A glutamate on one of the target's helices sits at a chemical crossroads, with a charged tip available for pairing and a leucine, an isoleucine and a cysteine close by. Our target is 4-amino-4-deoxychorismate mutase from Actinomycetes, possibly a single domain of it. Every structure and outcome we discuss comes from computation, and none from experiment.

Here is the target: MATTEPNRSEPEQQLAALRAELDALDEQLLDVVRRRVEVCVRIAHHKSAHGVPMMQPHRIGVVHERAARYGERHGVDREFLRRLYDLIIEETCRVEDLVMGNTPAH

And here is the minibinder we start from: MPPVDLREIEELEREFERAFPPPRYRLYGYFVRRALRLVAMGKFTRDEYEFIMEMLREAVEDARENGDLTEEARRVVRRLRRFFARYV

Predicted structure:
Amino acid sequence: MATTEPNRSEPEQQLAALRAELDALDEQLLDVVRRRVEVCVRIAHHKSAHGVPMMQPHRIGVVHERAARYGERHGVDREFLRRLYDLIIEETCRVEDLVMGNTPAH
Amino acid sequence: MPPVDLREIEELEREFERAFPPPRYRLYGYFVRRALRLVAMGKFTRDEYEFIMEMLREAVEDARENGDLTEEARRVVRRLRRFFARYV
């Protein structure tokens, strides 16, 4: 790999450009995840203030099915999106439990 | 309300994870552990009971469709259902 100044070949320059595109997309992804967590916090405060219970089972199925349909339309693997949303749902529940006082103190 | 046996809770957690291992069953495992924790904390409500019963039903169906519904899996689900019924 180039250190400070080496001249890169055209294939290396093209790979570096593609990696820069991924880095930019990763920043967007991380920003969307952060913003999603912030919405989850606001939802949890609303639920706590109004005695609304935590997540409902049918909502989990809806979220997974929506992701699967998106993957089919846009060429993203169904099982990958299922696993991605398993992690997202788990984190959502963790954040909601934390805000709503359903966890042991840290 | 019956007293909570933490050893039973730990055993149920281990048995569920063995029968429904990650990555495929990770989310079900999370909800089982969460429900068991709520029982231990005295925060297990009727709503939480209904939620975990539905999640266990879905875990069984998922395992059946995937060919993973072993006798061990059926047994731990029955134990969990009986356990949670005691605290609702």

That glutamate is the target's E90, and it forms a salt bridge with the binder's R26. Along the binder's second helix, L27, Y30 and F31 lie against the surrounding target surface, R34 pairs with the target's D97, and M41 reaches the target loop at N102 to P104. From the binder's third helix, F51 covers another target loop, around P57, and D62 pairs with the target's R82. All mutations are in the binder, and each mutant is compared with the baseline, the best design so far.

We begin with D47E/F51S, which is predicted to bind far worse. The binder's D47 only grazes the target's P53, but F51 rests on the target's M55, Q56, P57 and I60. The mutant has no reliable pose, so we cannot see its contacts. A small, polar serine probably leaves that largely nonpolar patch uncovered.

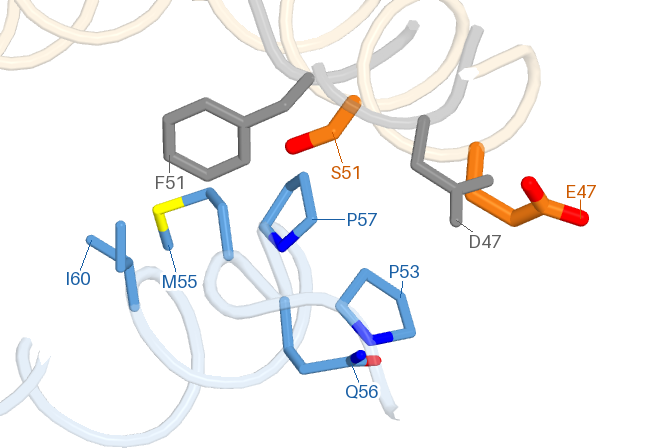
F51S and D47E near the target's P53, M55, P57 and I60, with old side chains in gray, new ones in orange and target residues in blue. Only one of the repeated predictions is pictured each time, with dashes for its possible hydrogen bonds; the discussion ignores those that don't recur across predictions.

For R24N/L27N, predicted affinity is much lower, and the binder's placement is uncertain. Asparagine at 24 removes a positive charge near the target's R82, which might seem helpful. But L27 nestles against the target's D86, I89 and E90, and a polar amide is likely a poor substitute for that leucine.

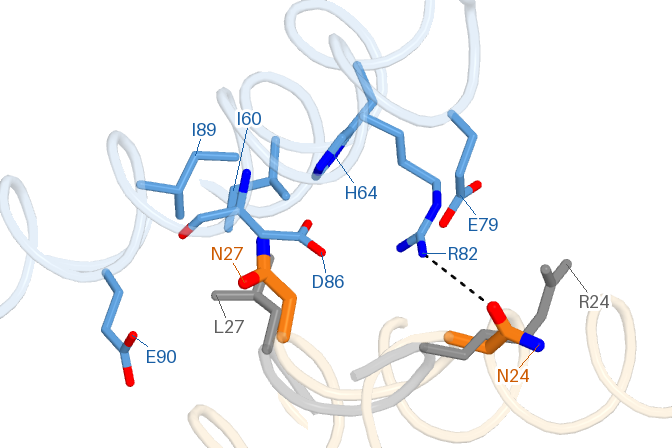
L27N and R24N with the target's R82, D86, I89 and E90.

R34K/F51R is predicted to be severely damaging, again without a dependable pose. The binder's R34 lies on the target's M54 while pairing with D97. Lysine keeps the charge but shortens the reach, and arginine at 51 brings charge to the patch the phenyl ring covered. Either could contribute.

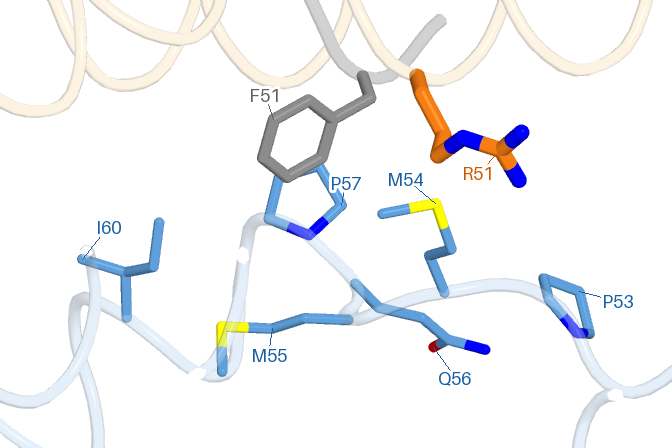
F51R beside the target's M55, Q56, P57 and I60.

The mutant R34L/L38I is predicted to bind much worse. Leucine cannot form the salt bridge with the target's D97, while the binder's L38 only brushes the target's N102. The lost charge is the more obvious suspect, though we have no trustworthy pose to check.

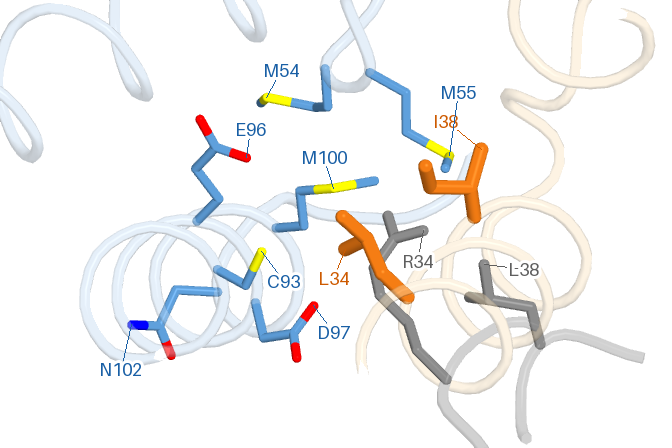
R34L and L38I with the target's M54, D97 and N102.

With R26K/F51Y, predicted affinity is lower. Both mutations are conservative, yet the complex no longer settles convincingly. Lysine may fit the target's L87 and E90 less well than arginine does, and tyrosine's hydroxyl may be hard to accommodate near the target's P57 and I60.

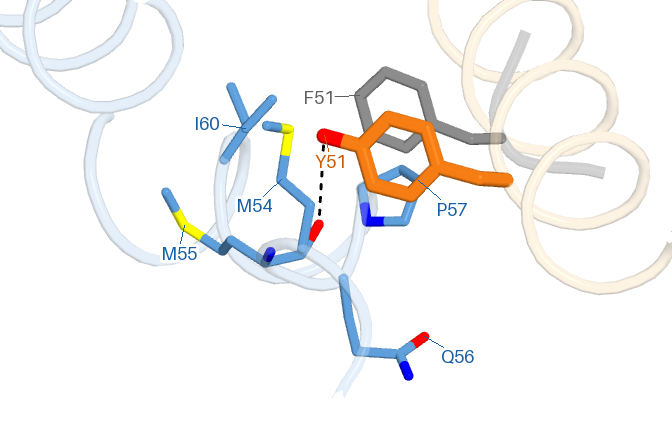
F51Y next to the target's M55, P57 and I60.

L27E/R34N is predicted to bind far worse, and its pose is unresolved. Glutamate replaces a leucine lying against the target's acidic D86 and E90, and asparagine removes the positive partner of the target's D97. Both changes plausibly clash with the needs of this negatively charged face.

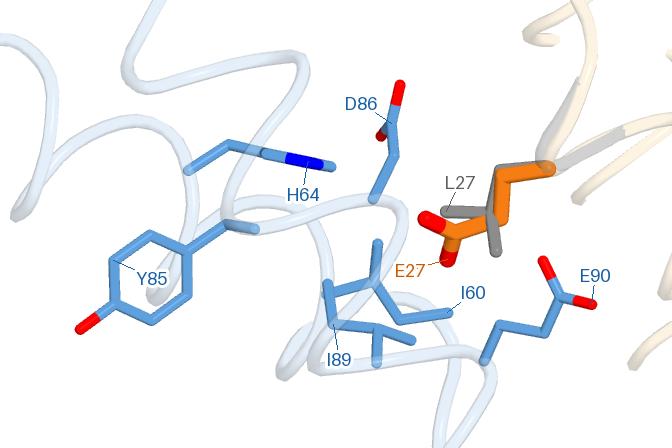
L27E, laid onto the baseline's pose, among the target's D86, I89 and E90.

Now take R26K/R34K, which is predicted to be damaging. The lysines keep the salt bridges to the target's E90 and D97, but K26 leaves the target's L87, K34 moves from the target's M54 to M55, and the whole binder shifts.

The binder's R24 gains a salt bridge to the target's E79, and its Y30 trades contact with the target's E90 for a hydrogen bond to D97. The binder's M41 loses the target's T103, and its K43 loses a hydrogen bond to the backbone of the target's G101. Arginine's shape apparently matters beyond its charge, at one position or both.

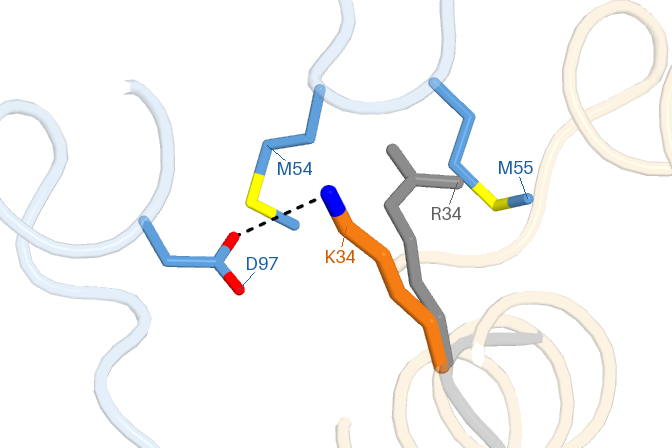
R34K with the target's M54, M55 and D97, the two binders overlaid.

Predicted affinity for L27M/Y28Q is lower. Methionine still touches the target's D86 and I89, and reaches I60 and H64 while giving up E90. Binder position 28 skims the target's R82 both before and after. Elsewhere, the binder's L38 meets the target's N102, and its R24 moves away from the target's R82. Those apparent gains do not compensate, perhaps because leucine's branched shape fits better.

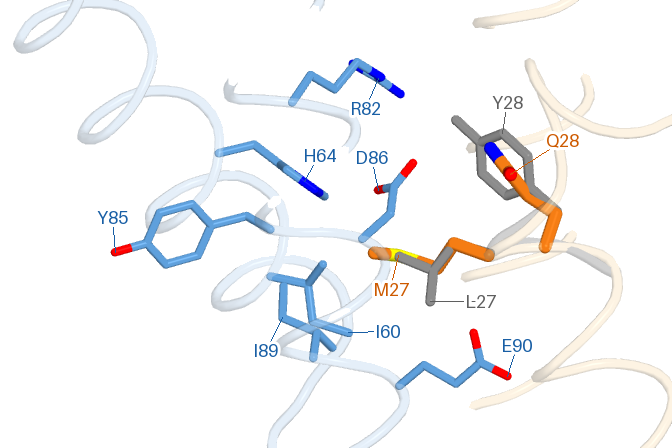
L27M and Y28Q with the target's I60, H64, R82, D86, I89 and E90.

E58A/D62E is predicted to bind better. Alanine gives up a marginal contact with the target's P57, and the longer glutamate keeps the salt bridge to the target's R82. The binder's R24 also no longer crowds that arginine. Easier charge pairing or alanine's preference for helices may help, but we cannot separate the two. Both mutations enter the baseline.

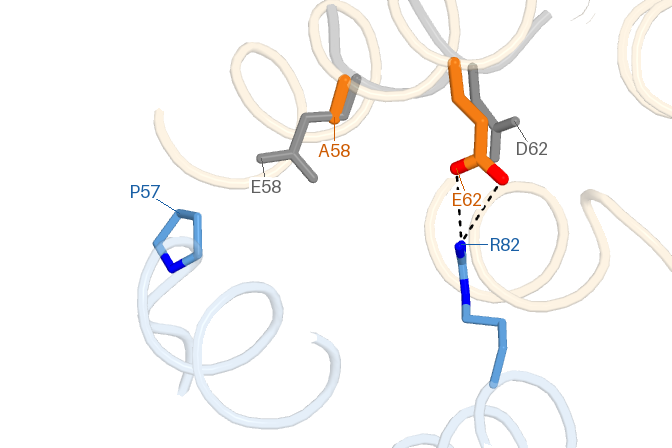
D62E and E58A with the target's P57 and R82.

F31E/M41I is predicted to be strongly damaging, leaving no credible pose. In this baseline, the binder's F31 sits against the target's M55, I60 and C93, and its M41 against the target's T103 and P104. Isoleucine stays hydrophobic, whereas glutamate puts a charge in a greasy hollow, probably at considerable cost.

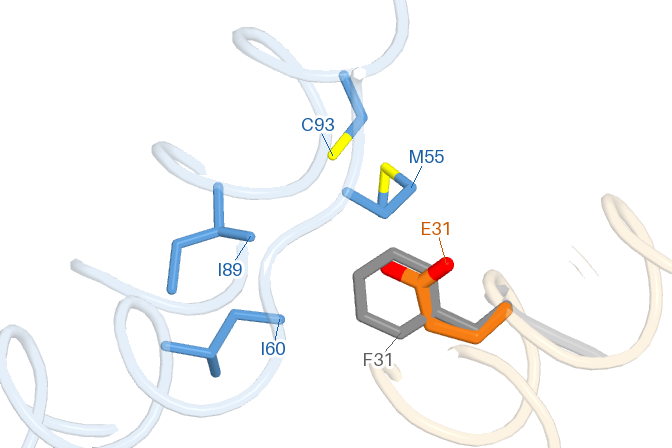
F31E, laid onto the baseline's pose, beside the target's M55, I60, I89 and C93.

For L38S/F51M, predicted affinity falls a long way. Binder position 38 exchanges a faint contact with the target's N102 for one with T103. Methionine at 51 retains the target's P57 but loses M55 and I60. This suggests that being hydrophobic is not enough here, and that the broad ring matters.

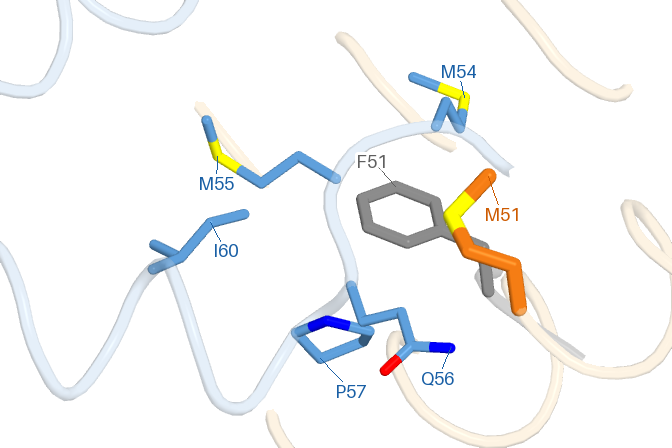
F51M with the target's M55, P57 and I60.

L27V/F51Y is predicted to bind far worse, with no well-defined placement. Valine is shorter than the leucine that reaches the target's D86, I89 and E90, and is less at home in a helix. Tyrosine again adds a hydroxyl at the target's nonpolar patch. Both mutants carrying it lose ground, though neither tests it alone.

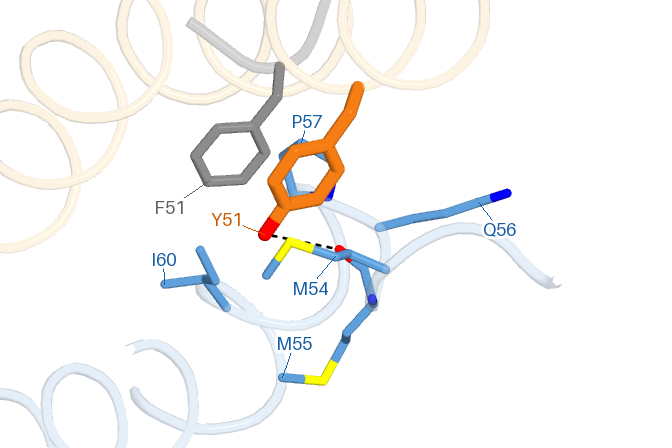
F51Y beside the target's M55, Q56, P57 and I60.

The pair R26T/K43A is predicted to bind worse. Neither replacement keeps a lasting contact with the target, so the salt bridge to its E90 and the hydrogen bond to its G101 backbone both disappear. The short side chains presumably cannot span those gaps.

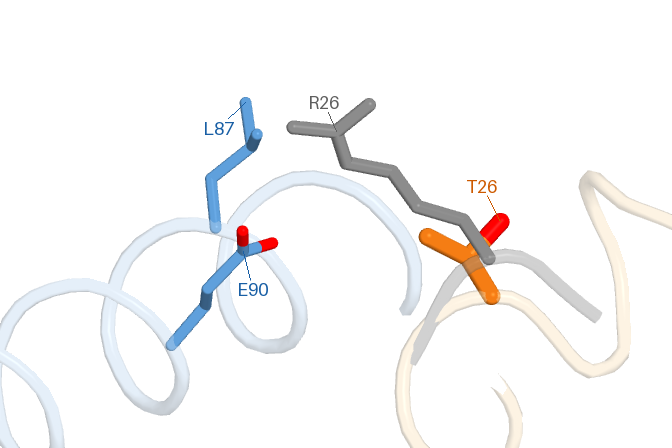
R26T with the target's L87 and E90.

I52T/M55Q is predicted to be advantageous. Binder position 52 has no persistent target contact either way. The binder's M55 lay on the target's P57 and I60, and glutamine instead donates a hydrogen bond to the P57 backbone. The binder's L38 also settles onto the target's N102. The hydrogen bond is a plausible source of the gain, although threonine may act indirectly. We carry both forward.

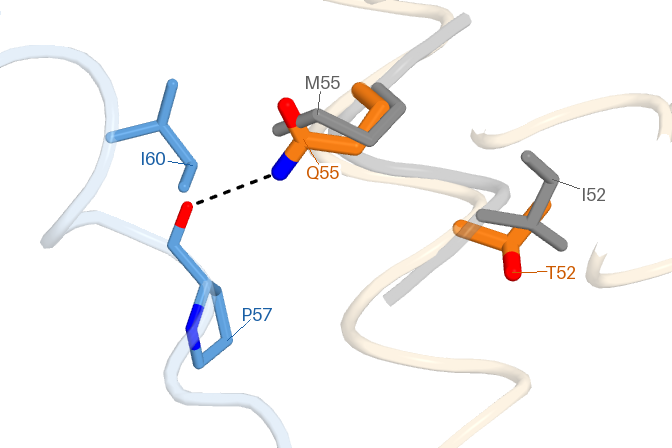
M55Q and I52T with the target's P57 and I60.

M41I/V88P is predicted to be tolerated, with affinity about unchanged. Isoleucine holds the target's T103 and P104, while both it and the binder's L38 lose the target's N102. Binder position 88 stays off the interface. We keep the baseline, and can infer that F31E was probably the main problem in the earlier mutant containing M41I.

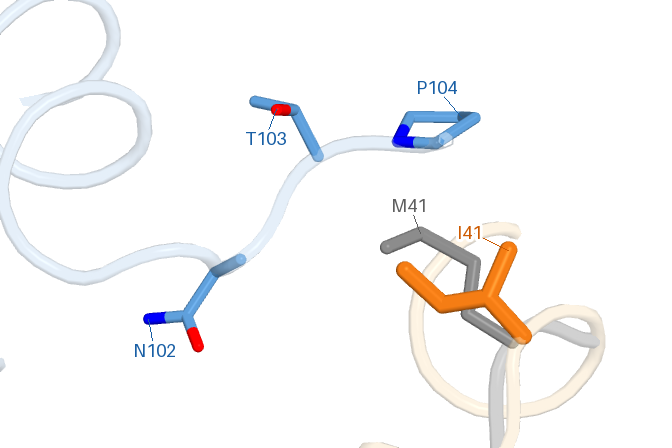
M41I against the target's N102, T103 and P104.

With M41W/D68E, predicted affinity is higher. Tryptophan touches the same target residues as methionine, N102, T103 and P104, and its wide ring may cover them more fully. Position 68, in a binder loop, makes no regular target contact before or after, so the contacts cannot tell us its share. This mutant becomes the baseline.

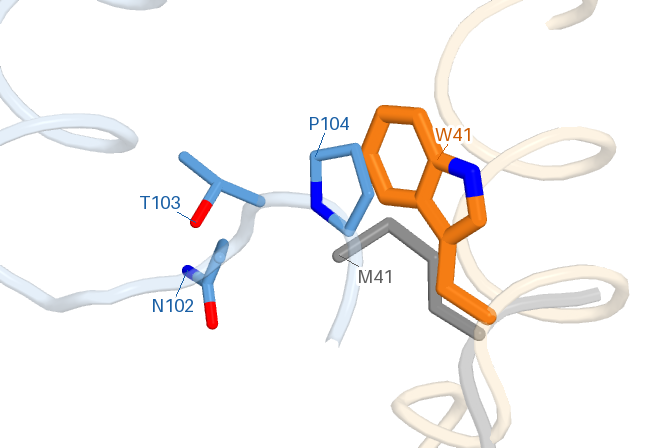
M41W against the target's N102, T103 and P104.

R26F/E54Q is predicted to bind much worse. The binder adopts a different pose, in which F26 lies on the target's I60, I89, E90 and C93, and arginine's salt bridge to E90 is gone. The binder's E54 touched the target's P57 and H58, but Q54 finds no stable partner. The new ring may be drawn to surface that other binder residues already covered well.

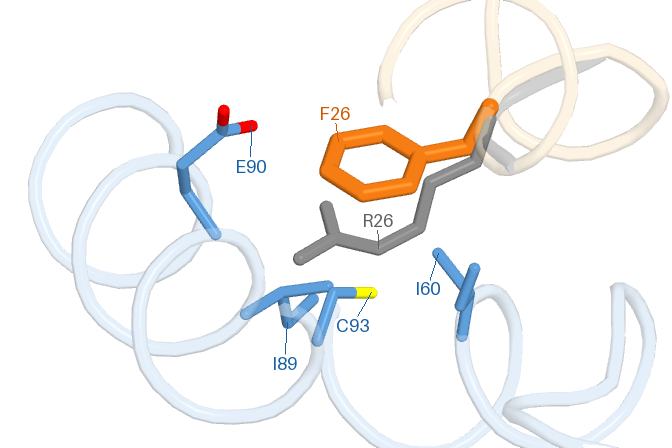
R26F with the target's I60, I89, E90 and C93, the two binders overlaid.

Our best design therefore carries M41W/I52T/M55Q/E58A/D62E/D68E. It is predicted to bind far better than the starting design, through a confidently modelled interface.

Its sequence is: MPPVDLREIEELEREFERAFPPPRYRLYGYFVRRALRLVAWGKFTRDEYEFTMEQLRAAVEEARENGELTEEARRVVRRLRRFFARYV

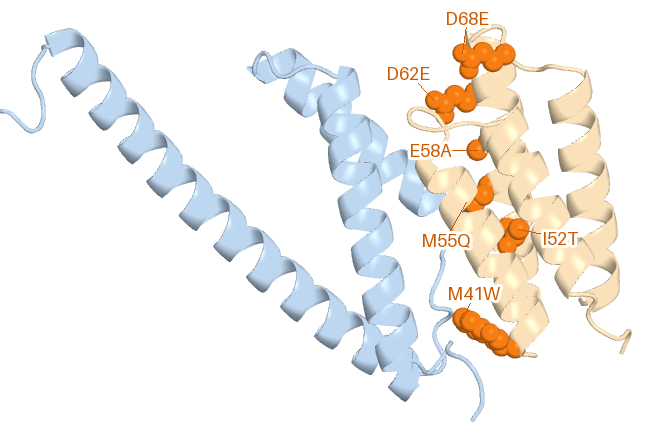
The final complex, with the target in pale blue, the binder in pale orange and side chains that differ from the start as orange spheres.

So what does this target want? Remembering that the mutations came in pairs, the predictions favor a closely fitted hydrophobic center. That means the binder's L27 against the target's D86, I89 and E90, its F31 against the target's M55, I60 and C93, and its F51 across the target's M55 to P57 and I60. The binder's Y30, never varied, adds cover over the target's E90 and C93.

Around that center, they favor long side chains of complementary charge: binder arginines at 26 and 34 for the target's E90 and D97, and a glutamate at 62 for the target's R82. At the target's loops, they favor a binder glutamine at 55 for the P57 backbone, a lysine at 43 for the G101 backbone, and a large hydrophobic residue at 41, with tryptophan in the best design.

They argue against polar, charged or smaller residues at binder positions 27, 31 and 51, and against removing the positive charges at 26 and 34. Even lookalikes, such as lysine for those arginines, methionine for L27 or tyrosine for F51, appear only in mutants predicted to bind worse. The predicted gains come from holding the center fixed and refining its edges.